# Side-chain replacements at a nanobody interface

The target was the helix-turn-helix type 11 domain-containing protein from Ligilactobacillus agilis.

Target sequence: MEEEFITILPATVRYNRDLKPNEKVLYSELLIKSYPLGYCEINNRELATSFHVTRQSISGWLSDLVRAGYIEIKVKITDPKLGRIERKIYPLVSAETRQALSKLYAEG

Starting nanobody (VHH), numbered sequentially along the chain: QLQLVESGGGLVQAGGSMRLSCAASRNIGNYVMGWHRQAPGKQRELVAKIYDDSIGYADSVKGRFTISRDNTKNTVYLQMNSLKVEDTAVYYCAAYDIIFDRDYWGQGTQVTVSS

The two are predicted to dock like this:
Amino acid sequence: MEEEFITILPATVRYNRDLKPNEKVLYSELLIKSYPLGYCEINNRELATSFHVTRQSISGWLSDLVRAGYIEIKVKITDPKLGRIERKIYPLVSAETRQALSKLYAEG
Amino acid sequence: QLQLVESGGGLVQAGGSMRLSCAASRNIGNYVMGWHRQAPGKQRELVAKIYDDSIGYADSVKGRFTISRDNTKNTVYLQMNSLKVEDTAVYYCAAYDIIFDRDYWGQGTQVTVSS
């Protein structure tokens, strides 16, 4: 079901000459996976599986997206007894993009 | 590759204090930094972790140990107060790369607490 969802590729990302094509596709995937909460907790292994690439490729693409200001990655230490951390990926989106995602998600 | 070098270990009497340092070979801003320890015959256990404003401690060290970082020196510290014989262990610095989802470890420094 979720794999059939259409996502969007905003013009500000689509026309950025400093991003590789697959980094743009990754950004658009993070957009839909982060709706409606505004973040996702998907790990690099899961992304590598979905994109049929290595985890090294995913890591490089994420690094470029962070540097370009299209995503933020935040970590919180949640259970020091068990050493657990939460890693959340936040795509940075415009109000127009958020609205478009809302309409797309409701129709899917 | 990120390299981590621990220092500051040694022999100390129970009730005493000691500060460990972990120097990193590059900027540590994108890493969850931490300390683990391994006592003889025991499994390695978490002591403390730090990332930005988020800090966590194992129950056995809360109130006695303080983790901190100096980003200008790419260094993480573990201040250990009110030391007990049970704190005797090899202490390891660890770093988790939040973007690359990868762990790095130092070689360890021995801390011995005598009664």

All structures and binding outcomes here were computed predictions, not laboratory measurements.

## CDR2 and the target's strands

Following S54G, the complex showed impaired predicted binding. The binder's S54, in CDR2, had rested against target I77 and hydrogen-bonded to its backbone. The variant could not be placed reliably on the target. Glycine removes the side chain and makes a loop more flexible, and either effect may have mattered.

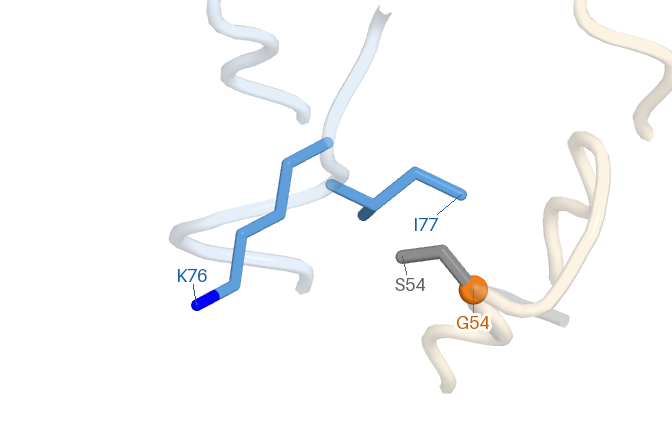
S54G laid onto the earlier pose near target K76 and I77, with the old side chain gray, the new one orange and target residues blue. The close-ups each come from a single predicted structure, whose polar contacts are dashed; a bond that most other predictions lack is treated as absent in the text.

The next replacement was Y51L. It hurt predicted binding. In CDR2, Y51 had lain against V75 on a target strand. Leucine is hydrophobic too, but it is shorter and lacks the flat ring. With no dependable model of this complex, the cause stayed open.

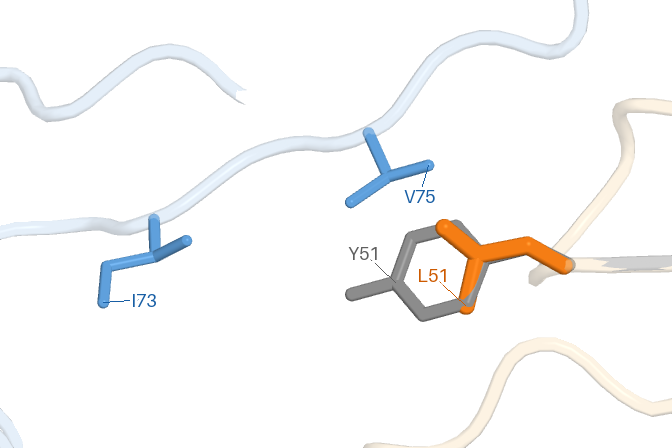
Y51L laid onto the earlier pose, beside target I73 and V75.

## CDR3 and the target's helical surface

Relative to the current lead, still the starting design, Y51E/Y96R/I99Q was predicted to bind worse. Binder Y51 had contacted target V75, while in CDR3, Y96 had met target I85 and I99 had met target L62 and S63. Charged or polar groups plausibly suited these largely nonpolar contacts poorly, but the variant's placement was uncertain and no single replacement could be blamed.

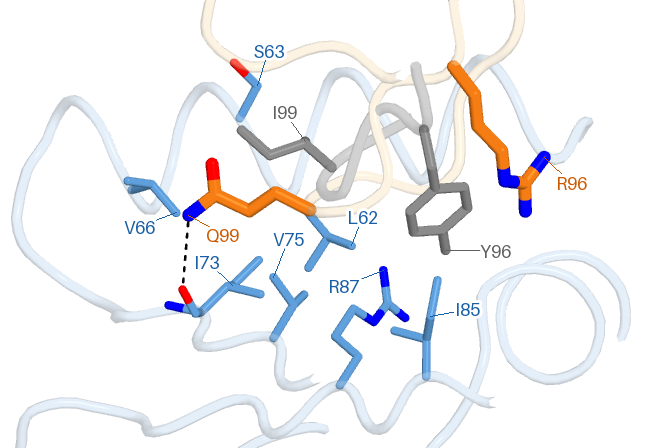
I99Q and Y96R among target L62, S63, V75, I85 and R87.

I99Q, applied alone, yielded a looser binder in the prediction. Besides its side-chain contacts, I99 had made a backbone hydrogen bond to target N44. No trustworthy arrangement emerged for the variant, but glutamine has the same backbone groups, so its polar side chain near target L62 was the likelier problem.

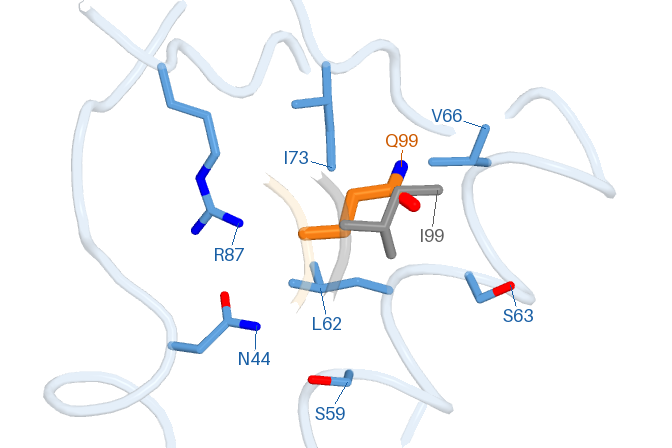
I99Q laid onto the earlier pose, near target N44, S59, L62 and S63.

After I99L, modelled binding was impaired and the binder's position was again unresolved. Leucine matches isoleucine in size and hydrophobicity but branches one carbon farther from the backbone. This suggested that shape also mattered beside target L62 and S63. The starting design remained the current lead.

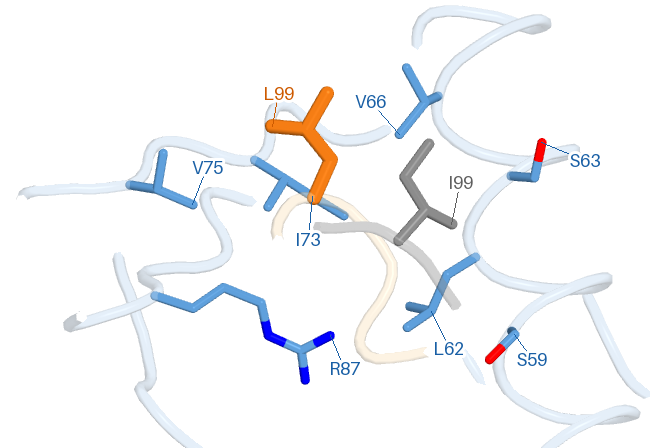
I99L beside target S59, L62, S63 and V66.

## Contacts across the binder's loops

Consider K49F. It helped predicted binding and was carried forward. In CDR2, K49 had hydrogen-bonded to the backbone of target G83, whereas F49 leaned on target I77 and P80. Covering these nonpolar side chains apparently outweighed losing both that bond and the one from binder S54 to the backbone of target I77.

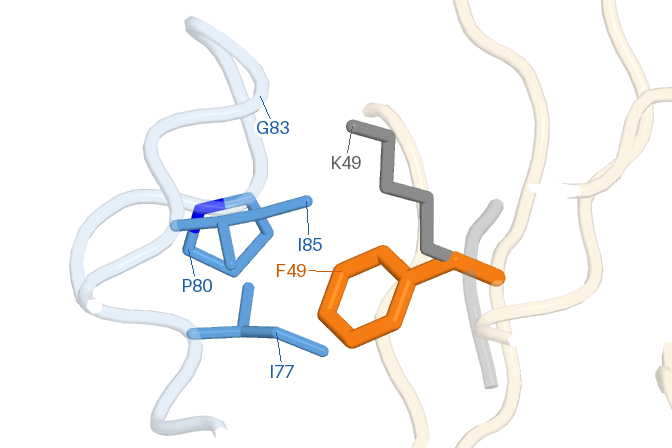
K49F with target I77, P80, G83 and I85.

Compared with this new lead, F49D/Y51V/F100L was expected to bind worse. It removed three aromatic rings from the binder: F49 against target I77 and P80, Y51 against target V75, and F100 of CDR3 against target S59. Reduced nonpolar coverage was a possible cause, although the complex was too uncertain to show new contacts.

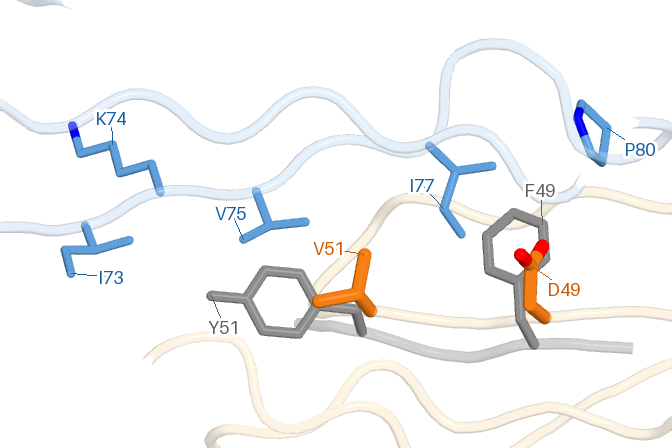
Y51V and F49D near target V75, I77 and P80.

Y57D/Y96L/D101Y yielded a far looser predicted binder. In the current lead, Y57 of CDR2 only grazed target P80, while Y96 and D101 of CDR3 contacted target I85 and N44, respectively. Charge and shape changed in both loops, and without a reliable placement the large loss could not be traced further.

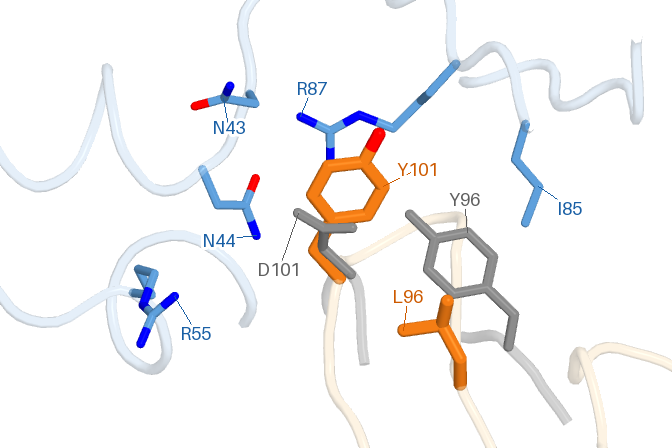
D101Y and Y96L near target N44, R55, I85 and R87.

Following F100D, predicted binding improved greatly, and the variant became the current lead. F100 had simply rested against S59 on a target helix. D100 hydrogen-bonded to that serine and, through its backbone, to target N44. Its binder neighbour D101 gained a hydrogen bond to the backbone of target N44 and a contact with target R87. A small hydrogen-bond acceptor seemed to suit this polar patch much better than a hydrophobic ring.

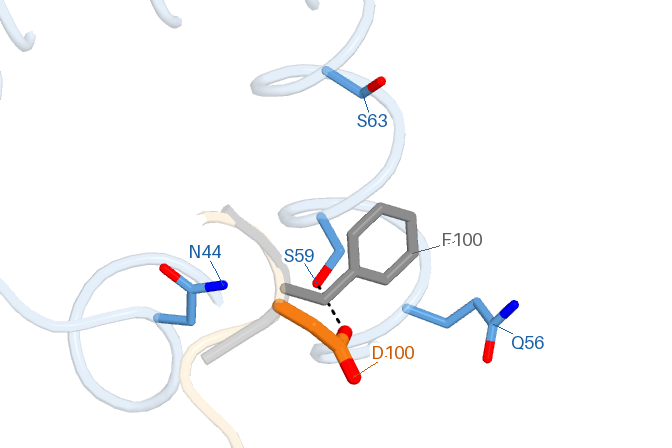
F100D with target N44, Q56, S59 and S63.

Next came V32L/Y51L/D100W. It severely hurt predicted binding and left no credible bound arrangement. V32, in CDR1, had touched target V75 and I85, and binder Y51 had also met V75. Tryptophan could not reproduce the carboxylate's bond to target S59, making D100W a reasonable suspect, but Y51L had already been unfavorable alone.

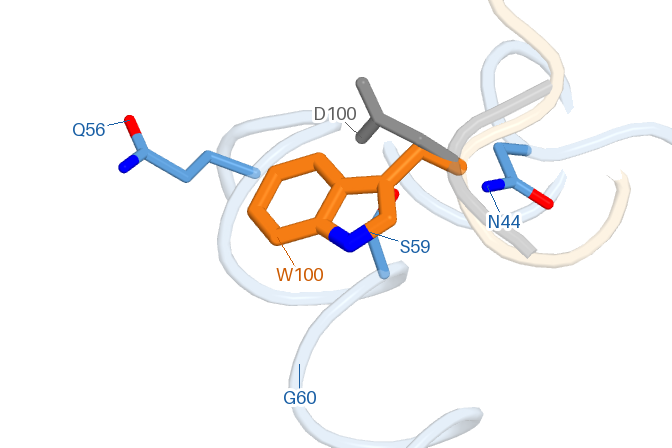
D100W near target N44, Q56, S59 and G60.

## CDR2 along the target's backbone

Relative to the current lead, S54Q was predicted to bind about the same. By now S54 had no consistent target contact. The longer glutamine reached the backbone of target V75 with a hydrogen bond, while binder framework residue L46 lost its contact with target G83. An added bond need not bring a net gain, and this variant was set aside.

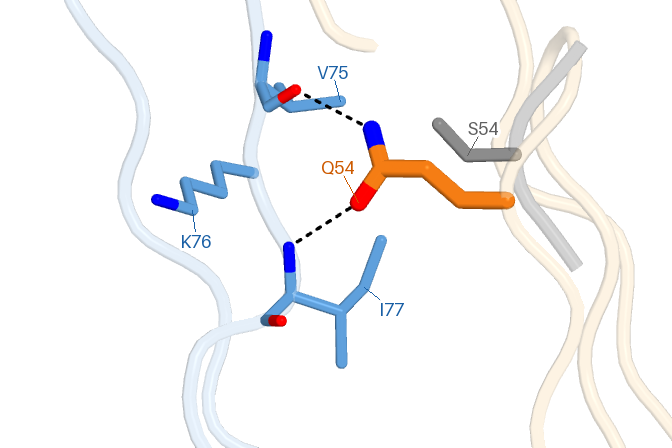
S54Q beside target V75, K76 and I77.

Y51D/S54Q/G56A, applied to the same lead, yielded a tighter modelled binder, and all three replacements were kept. D51 gave up the tyrosine's contact with target V75, Q54 bonded to that residue's backbone, and A56 met target I77 where glycine had made no lasting contact. CDR3 contacts shifted too, with Y96 moving from target I85 to V75 and R87. Since S54Q alone had been neutral, the gain presumably involved the other replacements or their combination.

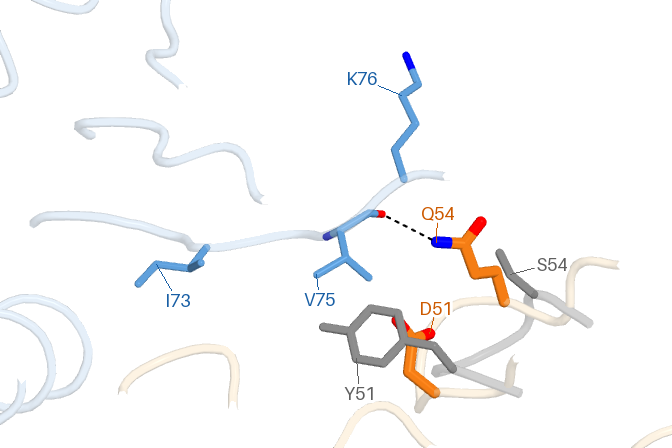
Y51D and S54Q near target I73, V75 and K76.

## The tip of CDR3

With I98L/I99V/D100T, predicted binding was greatly impaired. L98 and V99 retained their predecessors' contacts and even added some. T100, however, only brushed target N44 and S59, whereas D100 had hydrogen-bonded to both and to target R55. Binder D101 also lost its bonds to target N44 and R55. Disruption of this polar network was a likely explanation, although D100T was not tested alone.

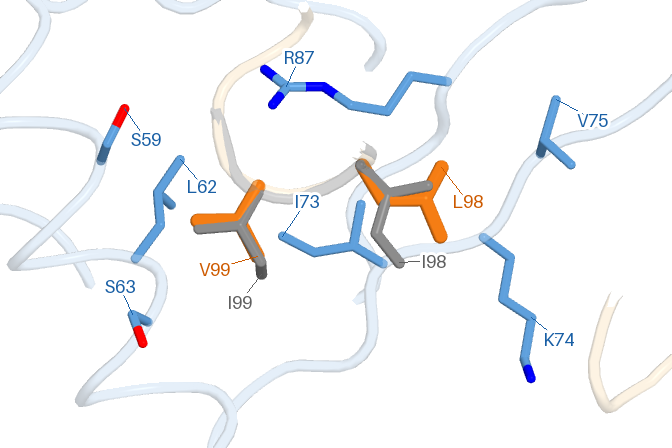
I99V and I98L among target S59, S63, I73, V75 and R87.

## The target's strands and their connecting loop

Now take F49R/D51Y/A56W. It helped predicted binding and gave the next lead. R49 kept the phenylalanine's contact with target I85 and exchanged the one with target I77 for a hydrogen bond to the backbone of target G83. The restored Y51 met target V75 again. Where A56 had touched target I77, W56 spread across target loop residues P80, L82 and G83 and bonded to the backbone at D79 and P80. Arginine and tryptophan both combine broad surfaces with hydrogen-bond donors, which may have suited this loop, but their separate contributions were unresolved.

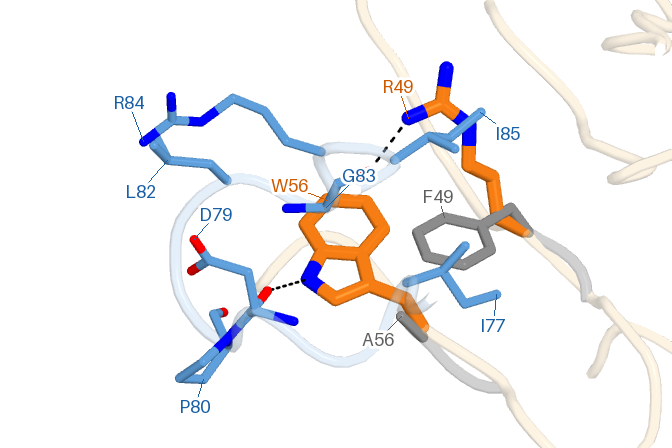
A56W and F49R near target D79, P80, L82, G83 and I85, with the old binder laid onto the new pose.

Against that lead, I98A was predicted to bind better, and it was carried forward. Alanine gave up this CDR3 residue's contacts with target I73 and V75 but preserved its backbone hydrogen bond to target R87. Binder Q54 and I99 lost hydrogen bonds to target V75 and R87, respectively. These losses did not explain the improvement.

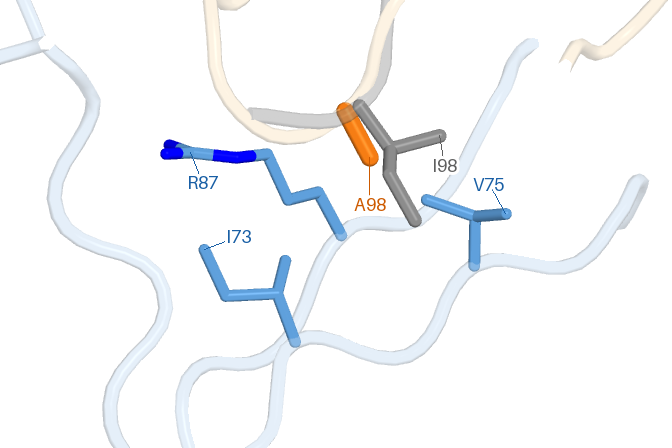
I98A with target I73, V75 and R87.

W56L, applied to the current lead, yielded a looser predicted binder. W56 had covered target I77 and the loop from P80 to G83, with a hydrogen bond to the P80 backbone. Leucine retained contact only with target I77 and P80, and its side chain could donate no hydrogen bond. This comparison alone did not establish whether those losses were the cause.

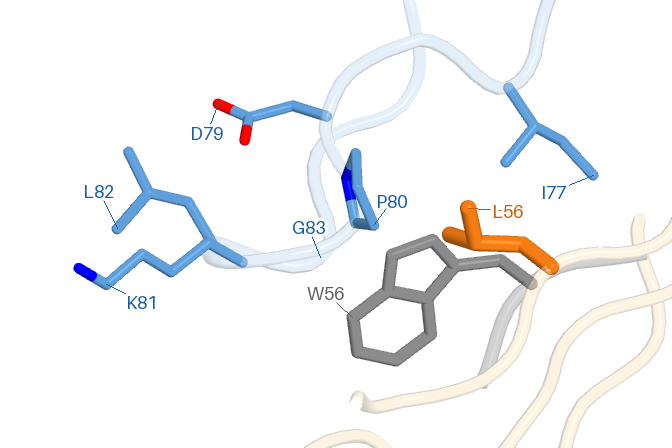
W56L beside target I77 and the loop from D79 to G83.

Following W56A, predicted binding was essentially unchanged, and the current lead kept W56. Alanine touched only target P80, while binder Q54 gained contact with target I77. Alanine surrendered even more of the tryptophan's contacts than leucine had, so lost coverage could not by itself explain W56L. Perhaps the small side chain let its neighbours adjust in a way that leucine did not.

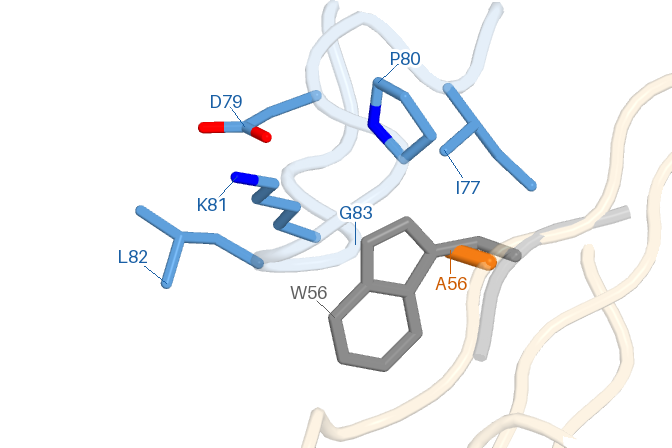
W56A beside target I77 and the loop from D79 to G83.

## CDR3 between helix and strand

Consider Y96E/I99A/D100G. It hurt predicted binding badly. E96 still contacted target I85, as the tyrosine had. A99 kept a backbone bond to target N44 but no longer reached target L62 and S63. G100 lost the aspartate's bonds to target N44 and S59, merely skimming target N43 and R55, and binder A98 and D101 each lost an interaction with target R87. The damage probably reflected the combined loss of nonpolar fit and hydrogen bonding across CDR3.

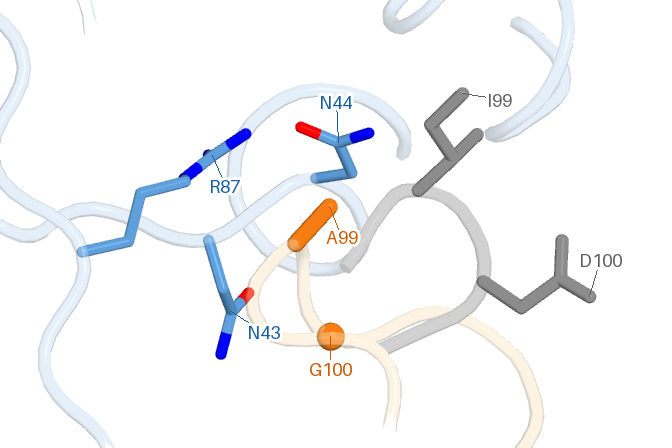
I99A and D100G near target N43, N44 and R87, with the old binder laid onto the new pose.

## The whole interface

The best design overall was the lead obtained with I98A. It differed from the start by K49R/S54Q/G56W/I98A/F100D and was predicted to bind far better, with a confidently modelled interface.

Its sequence: QLQLVESGGGLVQAGGSMRLSCAASRNIGNYVMGWHRQAPGKQRELVARIYDDQIWYADSVKGRFTISRDNTKNTVYLQMNSLKVEDTAVYYCAAYDAIDDRDYWGQGTQVTVSS

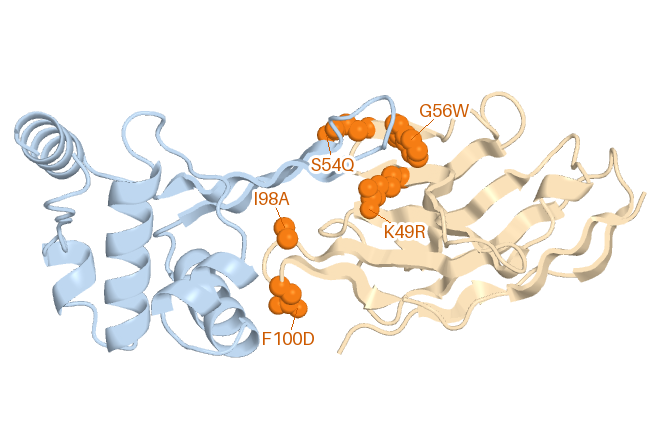
The whole final complex, with the target pale blue, the binder pale orange and side chains that differ from the start as orange spheres.

In CDR3, the predictions favored a close chemical match to the target's helices. The clearest preference was for aspartate at binder position 100, hydrogen-bonded to target S59 and N44, alongside D101, which formed a salt bridge with target R87 in the final model. Position 99 favored isoleucine against target L62 and S63, over both glutamine and leucine. Position 98 did better with a small alanine, which still bonded to target R87 through its backbone.

On the target's strands and loop, the favored design covered V75, I77 and I85 with the binder's hydrophobic V32 and aromatic Y51 and Y96, although one improved combination had done without Y51. Binder R49, Q54 and W56 offered hydrogen bonds to the target's backbone. There was latitude here: phenylalanine also served at 49, serine matched glutamine at 54, and alanine matched tryptophan at 56.

The predictions argued against glycine at binder position 54, leucine at 51, 56 or 99, and glutamine at 99. Above all, they favored leaving the polar network around D100 intact, since every combination that replaced this aspartate fared far worse.